The target was a PKD domain-containing protein from Halorubrum.

Target sequence: MGFIPTLFTPFTAPVDASQTTQADRYAAEVLAEITQPDSKNVLDGAGTDSFFANESNLDGIPTAEGSEVNVTLVDGNGTVQHTVGPPYQGESTAAATRVVVPESGYVGNHTCTATCRIEVRLW

Starting binder: SPEEEEDYKIFKKAFLKIFDIAEKNGISNDKFANAFIDFANKVPAKKKAEKAAKLAAILEKKEKLSFEELVKIMEKVINQ

Folding the sequences together gives this model.
């Protein structure tokens, strides 16, 4: 008596849900690098500048092999303040958004005068 | 300026409280970010600290807060 009745495929999450979870986790790791350790979602000016200065900083945060990532800091008017990583070119992407506020000292230019967002795109 | 720095301190304190309340109520980071940025954009620059502080004070009194309620309260505060 040798019968194996199970003929099911393993449950797999939809690709969009898996990528969305990855983008969300990537955004949390980015915030850990660019915000003040004692003030949630308050930008650290030096940490922010350092993170966006070099594309290789993206490699410090794990992603699935073969994934591309772009991280962009955008002000409330939609003006890009910083960007790092390959530009989005119409691909289907997973995205995550975080609100951040500037450290005091972001005064007198188009940077985050009150609010900005971090946009993480992963594809 | 000293006045702008004081207003920013008030705004930041309010932001941190509002964000903490939203997070404790299970409001996703994406939804909160979009709603709060929209709120801040609709408030004139000179009133952002005042309106954020008022929003924080209202939210502090809520035992439970849904995302829909958060948005409605934000709209009410904008229009006051």
């Amino acid at each position: 008596m040798g019968f194996i009745p199970t003929l099911f495929t393993p449950f797999t999450a939809p690709v969009d849900a898996s990528q969305t979870t990855q983008a969300d986790r990537y955004a949390a790791e980015v915030l850990a690098e660019i915000t003040q350790p004692d003030s949630k979602n308050v930008l650290d000016g030096a940490g922010t500048d350092s993170f966006f200065a070099n594309e290789s900083n993206l490699d410090g945060i794990p992603t699935a092999e073969g994934s591309e990532v772009n991280v962009t800091l955008v002000d409330g008017n939609g003006t890009v303040q910083h960007t790092v990583g390959p530009p989005y070119q119409g691909e289907s992407t997973a995205a995550a958004t975080r609100v951040v506020v500037p450290e005091s000292g972001y005064v007198g230019n188009h940077t985050c005068t009150a609010t900005c967002r971090i946009e993480v795109r992963l594809w | 300026s000293p006045e702008e720095e004081e207003d920013y301190k008030i705004f930041k304190k309010a932001f941190l409280k509002i964000f903490d309340i939203a997070e404790k109520n299970g409001i996703s980071n994406d939804k909160f970010a979009n709603a709060f940025i929209d709120f801040a954009n609709k408030v004139p620059a000179k009133k952002k600290a005042e309106k954020a502080a008022k929003l924080a004070a209202i939210l502090e009194k809520k035992e439970k807060l849904s995302f829909e309620e958060l948005v409605k309260i934000m709209e009410k505060v904008i229009n006051q």

All structures and binding effects described here were computed, and it would take experiments to confirm them.

## Round 1: F32N

The swap F32N, in the binder's second helix, greatly weakened predicted affinity. F32 had rested against target V99, and with asparagine there the binder could no longer be placed on the target with confidence. Losing a large hydrophobic ring probably undermined that contact, the binder's own core, or both. The starting design remained the template.

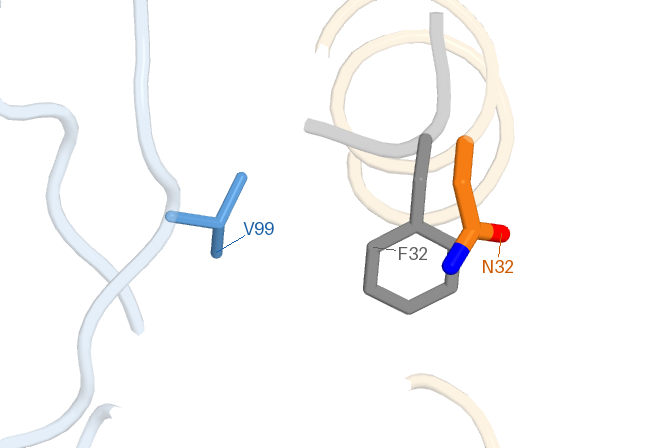
F32N beside target V99, with the old side chain in gray, the new one in orange and the target residue in blue. Only one of the repeated predictions is pictured each time, with dashes for its possible hydrogen bonds; the text counts only contacts that most of the models share.

## Round 2: N29D

Adding N29D to the second helix was expected to make binding no different. The aspartate stayed against target R98, as the asparagine had, and also formed a salt bridge with it. An exposed charge pair may earn little more than it costs in displaced water. The swap was not kept.

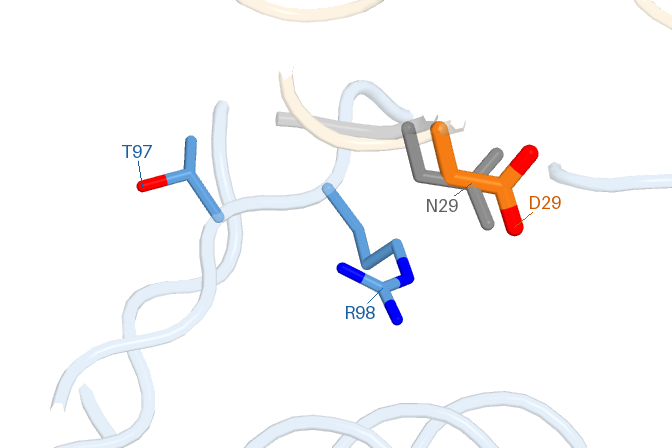
N29D with target T97 and R98.

## Round 3: I37T

Farther along the second helix, I37T was introduced, and the computed outcome was an improvement. Isoleucine had contacted target V99 and R117, whereas threonine kept only R117. The contacts alone did not explain the gain, though a smaller, more polar side chain may have been a better neighbor for the charged arginine. This design became the template.

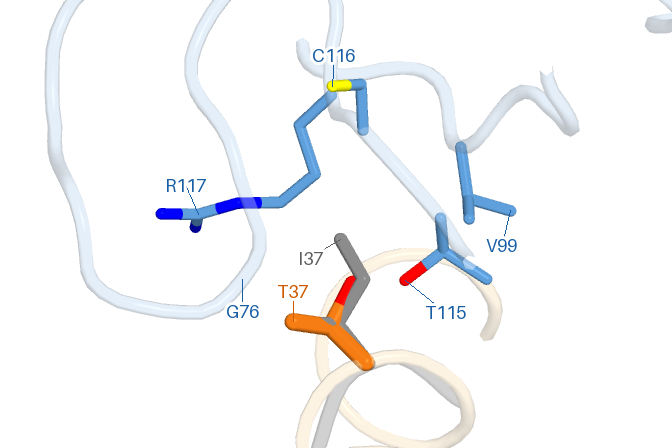
I37T among target G76, V99, T115, C116 and R117.

## Round 4: L16Q

In the first helix, L16Q improved predicted affinity. Leucine had only grazed target K40 and V42, but glutamine hydrogen-bonded to target S39 and the K40 backbone. Its amide apparently satisfied polar groups on this loop that a hydrocarbon could not. Elsewhere, binder D20 gained a salt bridge with target K40, while binder D30 lost both its bridge to target R98 and a repulsive approach to target D24. L16Q joined I37T in the template.

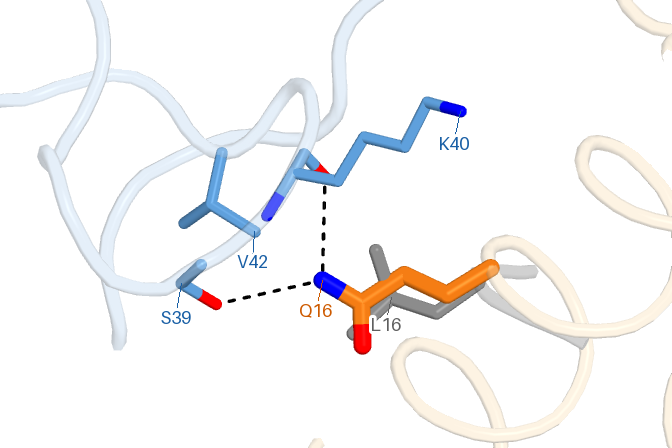
L16Q beside target S39, K40 and V42.

## Round 5: T37F

Putting T37F into the template was predicted to make binding weaker. Threonine had touched target R117, while phenylalanine also spread over D75, G76, T115 and C116, and binder D30 recovered its salt bridge with target R98. The ring may have crowded this fairly polar patch or shielded it from water, so the broader contact brought no benefit. T37 stayed.

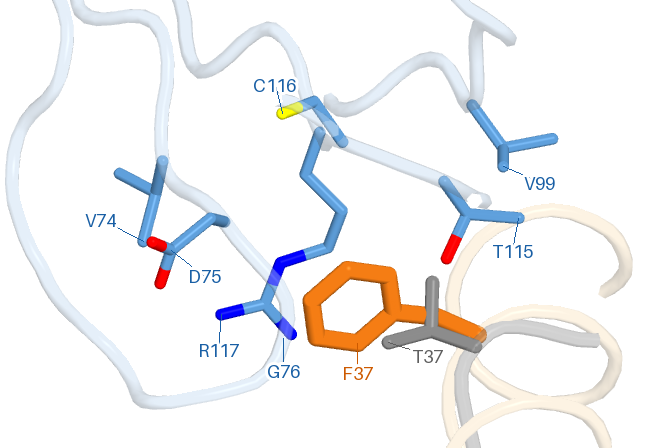
T37F with surrounding target residues, including D75, G76, T115, C116 and R117.

## Round 6: F19L

The first helix received F19L, and modelled binding improved. Leucine lay against target K40 and N41, just as phenylalanine had. Binder F15 now reached target V100 and binder T37 reached target G76, although binder D20 lost its salt bridge to target K40. The smaller side chain perhaps let the helices settle more snugly. F19L was carried forward with I37T and L16Q.

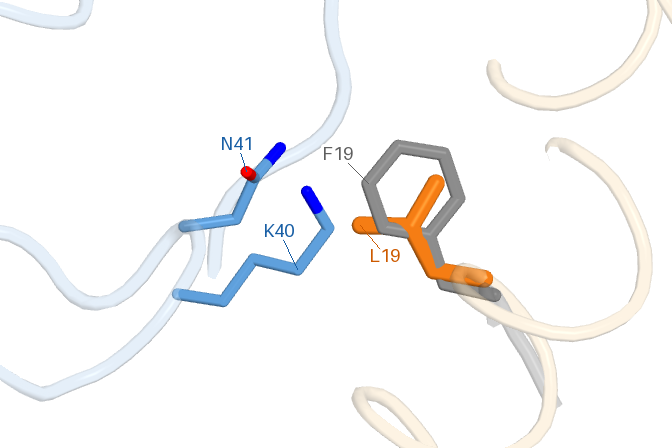
F19L next to target K40 and N41.

## Round 7: E5P

Near the start of the first helix, E5P left predicted affinity about as it was. Both glutamate and proline only skimmed target S104. Binder E4 gained contact with that serine, and binder Y8 stopped resting on target P102. Proline usually disrupts helices, but was probably tolerated this close to the end. The template kept E5.

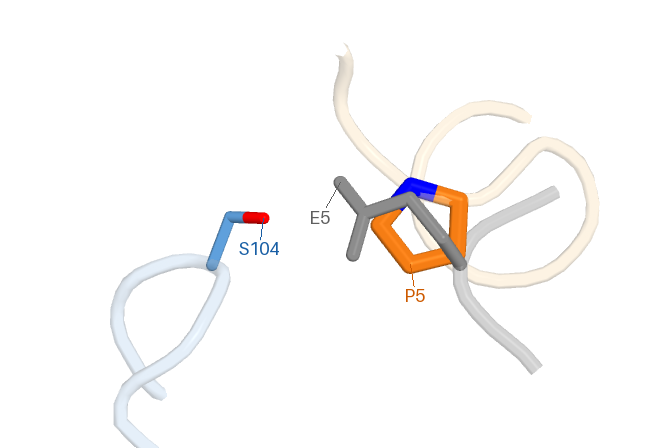
E5P near target S104.

## Round 8: F15I

Adding F15I to the first helix was expected to weaken binding. Phenylalanine had spanned target N41, V99, V100 and V101, of which isoleucine reached only V101. Binder F11 also lost target V101, and binder A33 lost target V99. New contacts from binder K12, D20 and D30 to target V101, K40 and A96, respectively, did not compensate. Covering this valine-rich stretch seemed to need the ring's breadth, and F15 was retained.

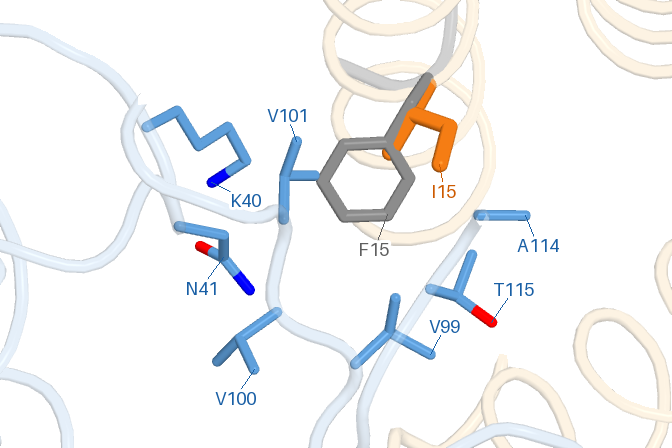
F15I with nearby target residues, including N41, V99, V100 and V101.

## Round 9: Q16N

The binder was changed by Q16N, and the computed result was a decline. Asparagine preserved the hydrogen bond to the backbone of target K40 but lost the one to S39, and binder F15 slipped off target V100. With the same amide on a shorter chain, reach was the likely shortfall. The template kept Q16.

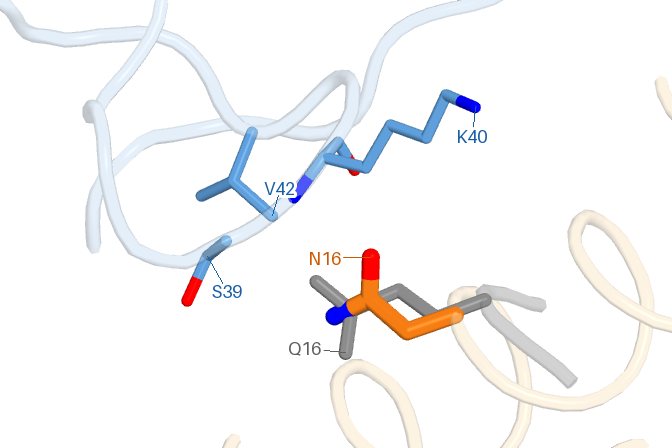
Q16N alongside target S39, K40 and V42.

## Round 10: E23D

Late in the first helix, E23D left modelled affinity essentially unchanged. Glutamate had formed a salt bridge with target K40, which the shorter aspartate scarcely reached, while binder N34 gained a hydrogen bond to target R117. Either the bridge was worth little or the new bond offset its loss. The swap was set aside.

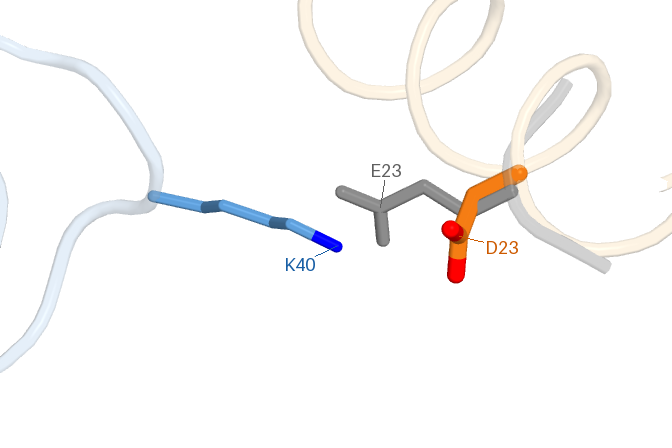
E23D with target K40.

## Round 11: Y8N

With Y8N in the first helix, binding was expected to be much the same. Tyrosine had lain along target P102, E103, S104 and V107, hydrogen-bonding to the P102 and S104 backbones. Asparagine bonded to the backbones of target S104 and Y106 and touched G105. Binder F11 left target V101 and T115 for Y106, binder K48 also met target Y106, and binder K12 bonded to the target's E103 backbone. This edge of the site seemed to allow an alternative arrangement of similar worth. Y8 stayed.

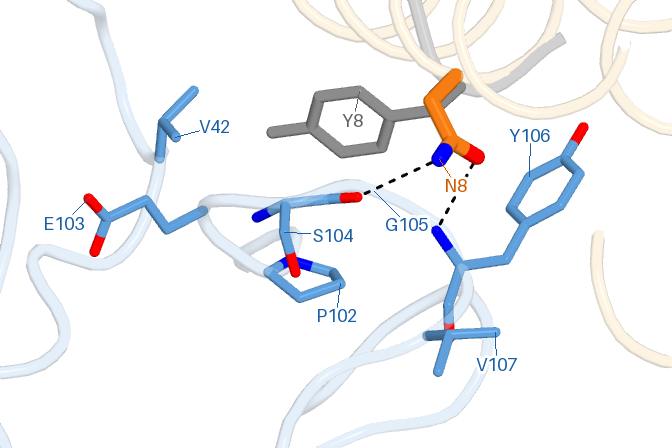
Y8N with target V42 and the stretch from P102 to V107.

## Round 12: K12R

The swap K12R was made in the first helix, with no appreciable change in computed binding. Arginine leaned on target V42 as lysine had, suggesting that either long, positively charged side chain could supply this contact. The template kept K12.

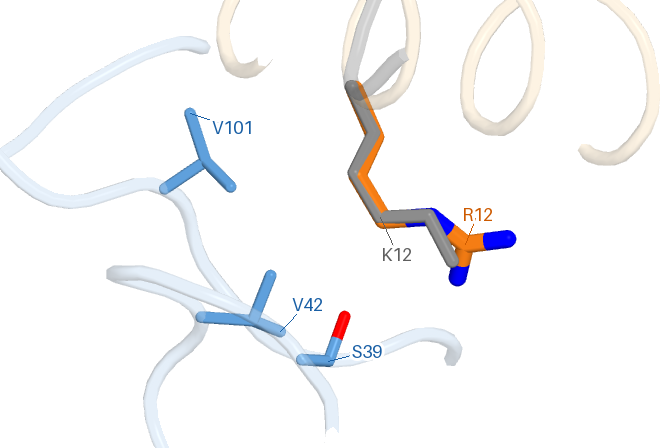
K12R near target S39, V42 and V101.

## Round 13: Q16D

Q16D sharply weakened predicted affinity. Aspartate lost glutamine's hydrogen bonds to target S39 and the K40 backbone, and only brushed K40 and V42. Binder F11 and F15 also lost contact with target V101 and V100, respectively. Aspartate is as short as asparagine but is charged and cannot donate a hydrogen bond, which plausibly explained its larger penalty. Q16 was retained.

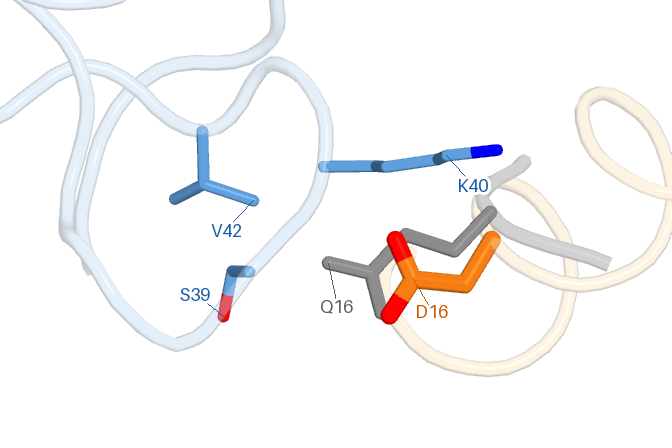
Q16D beside target S39, K40 and V42.

## Round 14: E5Y

Adding E5Y to the binder was predicted to make little difference to binding. Tyrosine settled against target S104, which glutamate had hardly reached, but this peripheral contact appeared to contribute little. It was not carried forward.

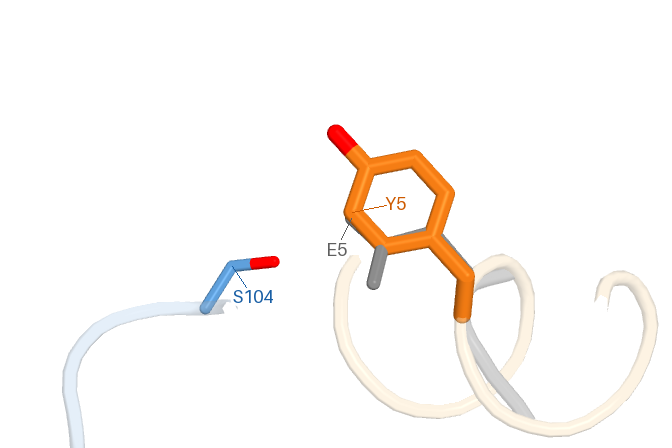
E5Y next to target S104.

## Round 15: D30N

The second helix received D30N, and modelled binding held level. Asparagine kept the hydrogen bond to the backbone of target T97, added another to the A95 backbone and touched A96. Binder N29 also bonded to target D24. These extra bonds may simply have replaced bonds to water. The template kept D30.

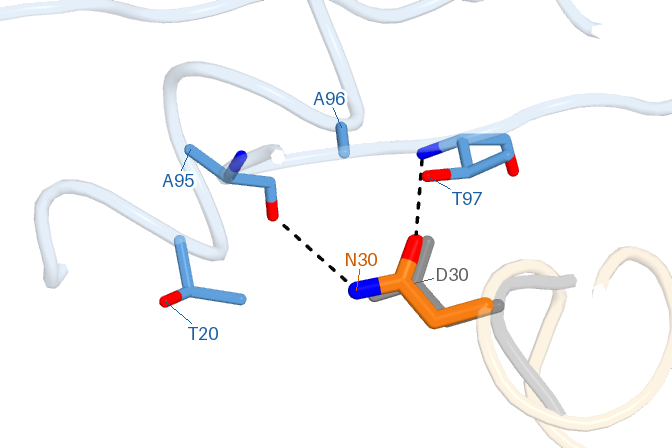
D30N with target T20, A95, A96 and T97.

## Round 16: E5G

E5G left predicted affinity roughly where it stood. Glycine made no lasting contact with the target, but only a glancing touch on target S104 had been given up. As with proline and tyrosine, the result suggested that the interface asked little of this position. E5 remained.

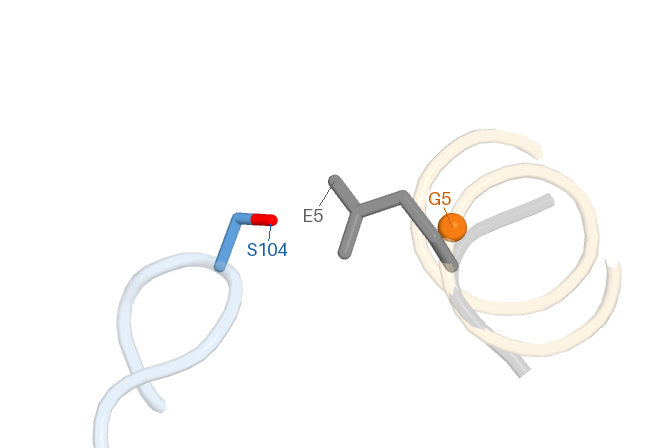
E5G near target S104.

## Round 17: N29E

Introducing N29E was expected to make binding neither tighter nor weaker. Glutamate lay against target R98 as asparagine had, and binder D30 regained its salt bridge to that arginine. As with N29D, charge pairing here seemed to offer little net reward. The swap was not adopted.

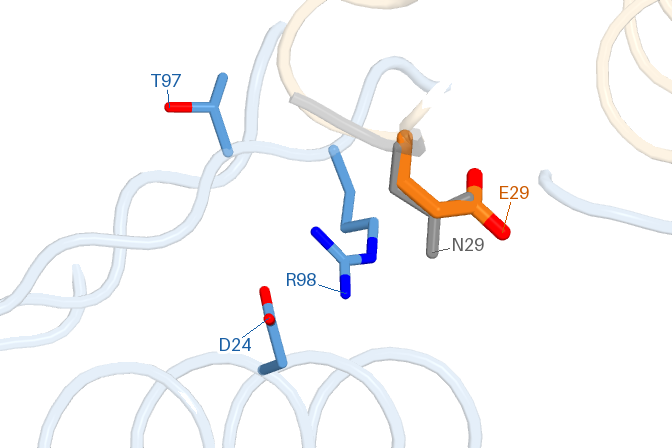
N29E among target D24, T97 and R98.

## Round 18: A33S

The second helix was altered by A33S, and the computed outcome was about the same. Serine kept alanine's contacts with target T97, R98 and V99 and added hydrogen bonds to the T97 and V99 backbones, while binder T37 lost touch with target G76. The cost of burying a hydroxyl may have cancelled the new bonds. The template kept A33.

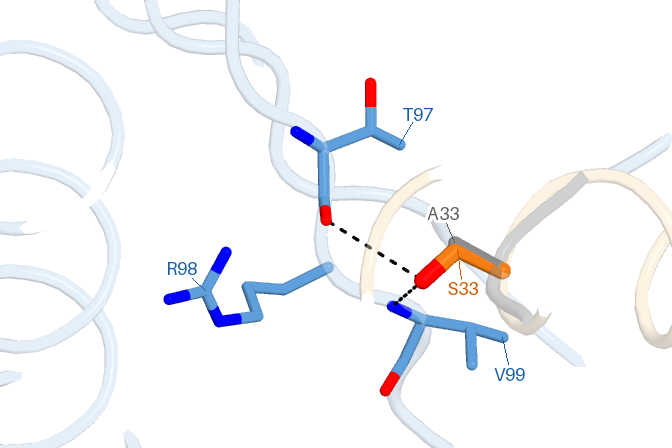
A33S against target T97, R98 and V99.

## The resulting design

The best design carried I37T, L16Q and F19L. It was predicted to bind far better than the starting binder, and its interface was modelled with confidence.

Final binder: SPEEEEDYKIFKKAFQKILDIAEKNGISNDKFANAFTDFANKVPAKKKAEKAAKLAAILEKKEKLSFEELVKIMEKVINQ

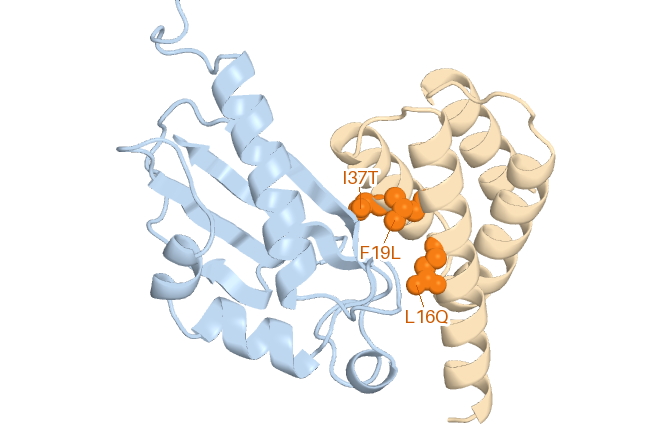
The whole final complex, with the target in pale blue, the binder in pale orange and the side chains changed by L16Q, F19L and I37T as orange spheres.

## What the target wanted from a binder

The predictions favored a hydrophobic center over target V99 to V101, with phenylalanine at binder positions 15 and 32. Binder F11 and F36 extended that surface toward target T115, though neither was varied. Beside it, they favored glutamine at binder position 16, apparently because its amide could reach both target S39 and the K40 backbone. Less bulk was preferred on the flanks, with leucine at binder position 19 against target K40 and N41, and threonine at position 37 against target G76 and R117.

Binder positions 5, 8, 12, 23, 29, 30 and 33 tolerated the swaps tried, and extra hydrogen bonds or salt bridges there brought no clear predicted gain. The choices to avoid, according to the predictions, were isoleucine at binder position 15, a bulky hydrophobic residue at 37, leucine or asparagine at 16 and, above all, aspartate at 16 or asparagine at 32.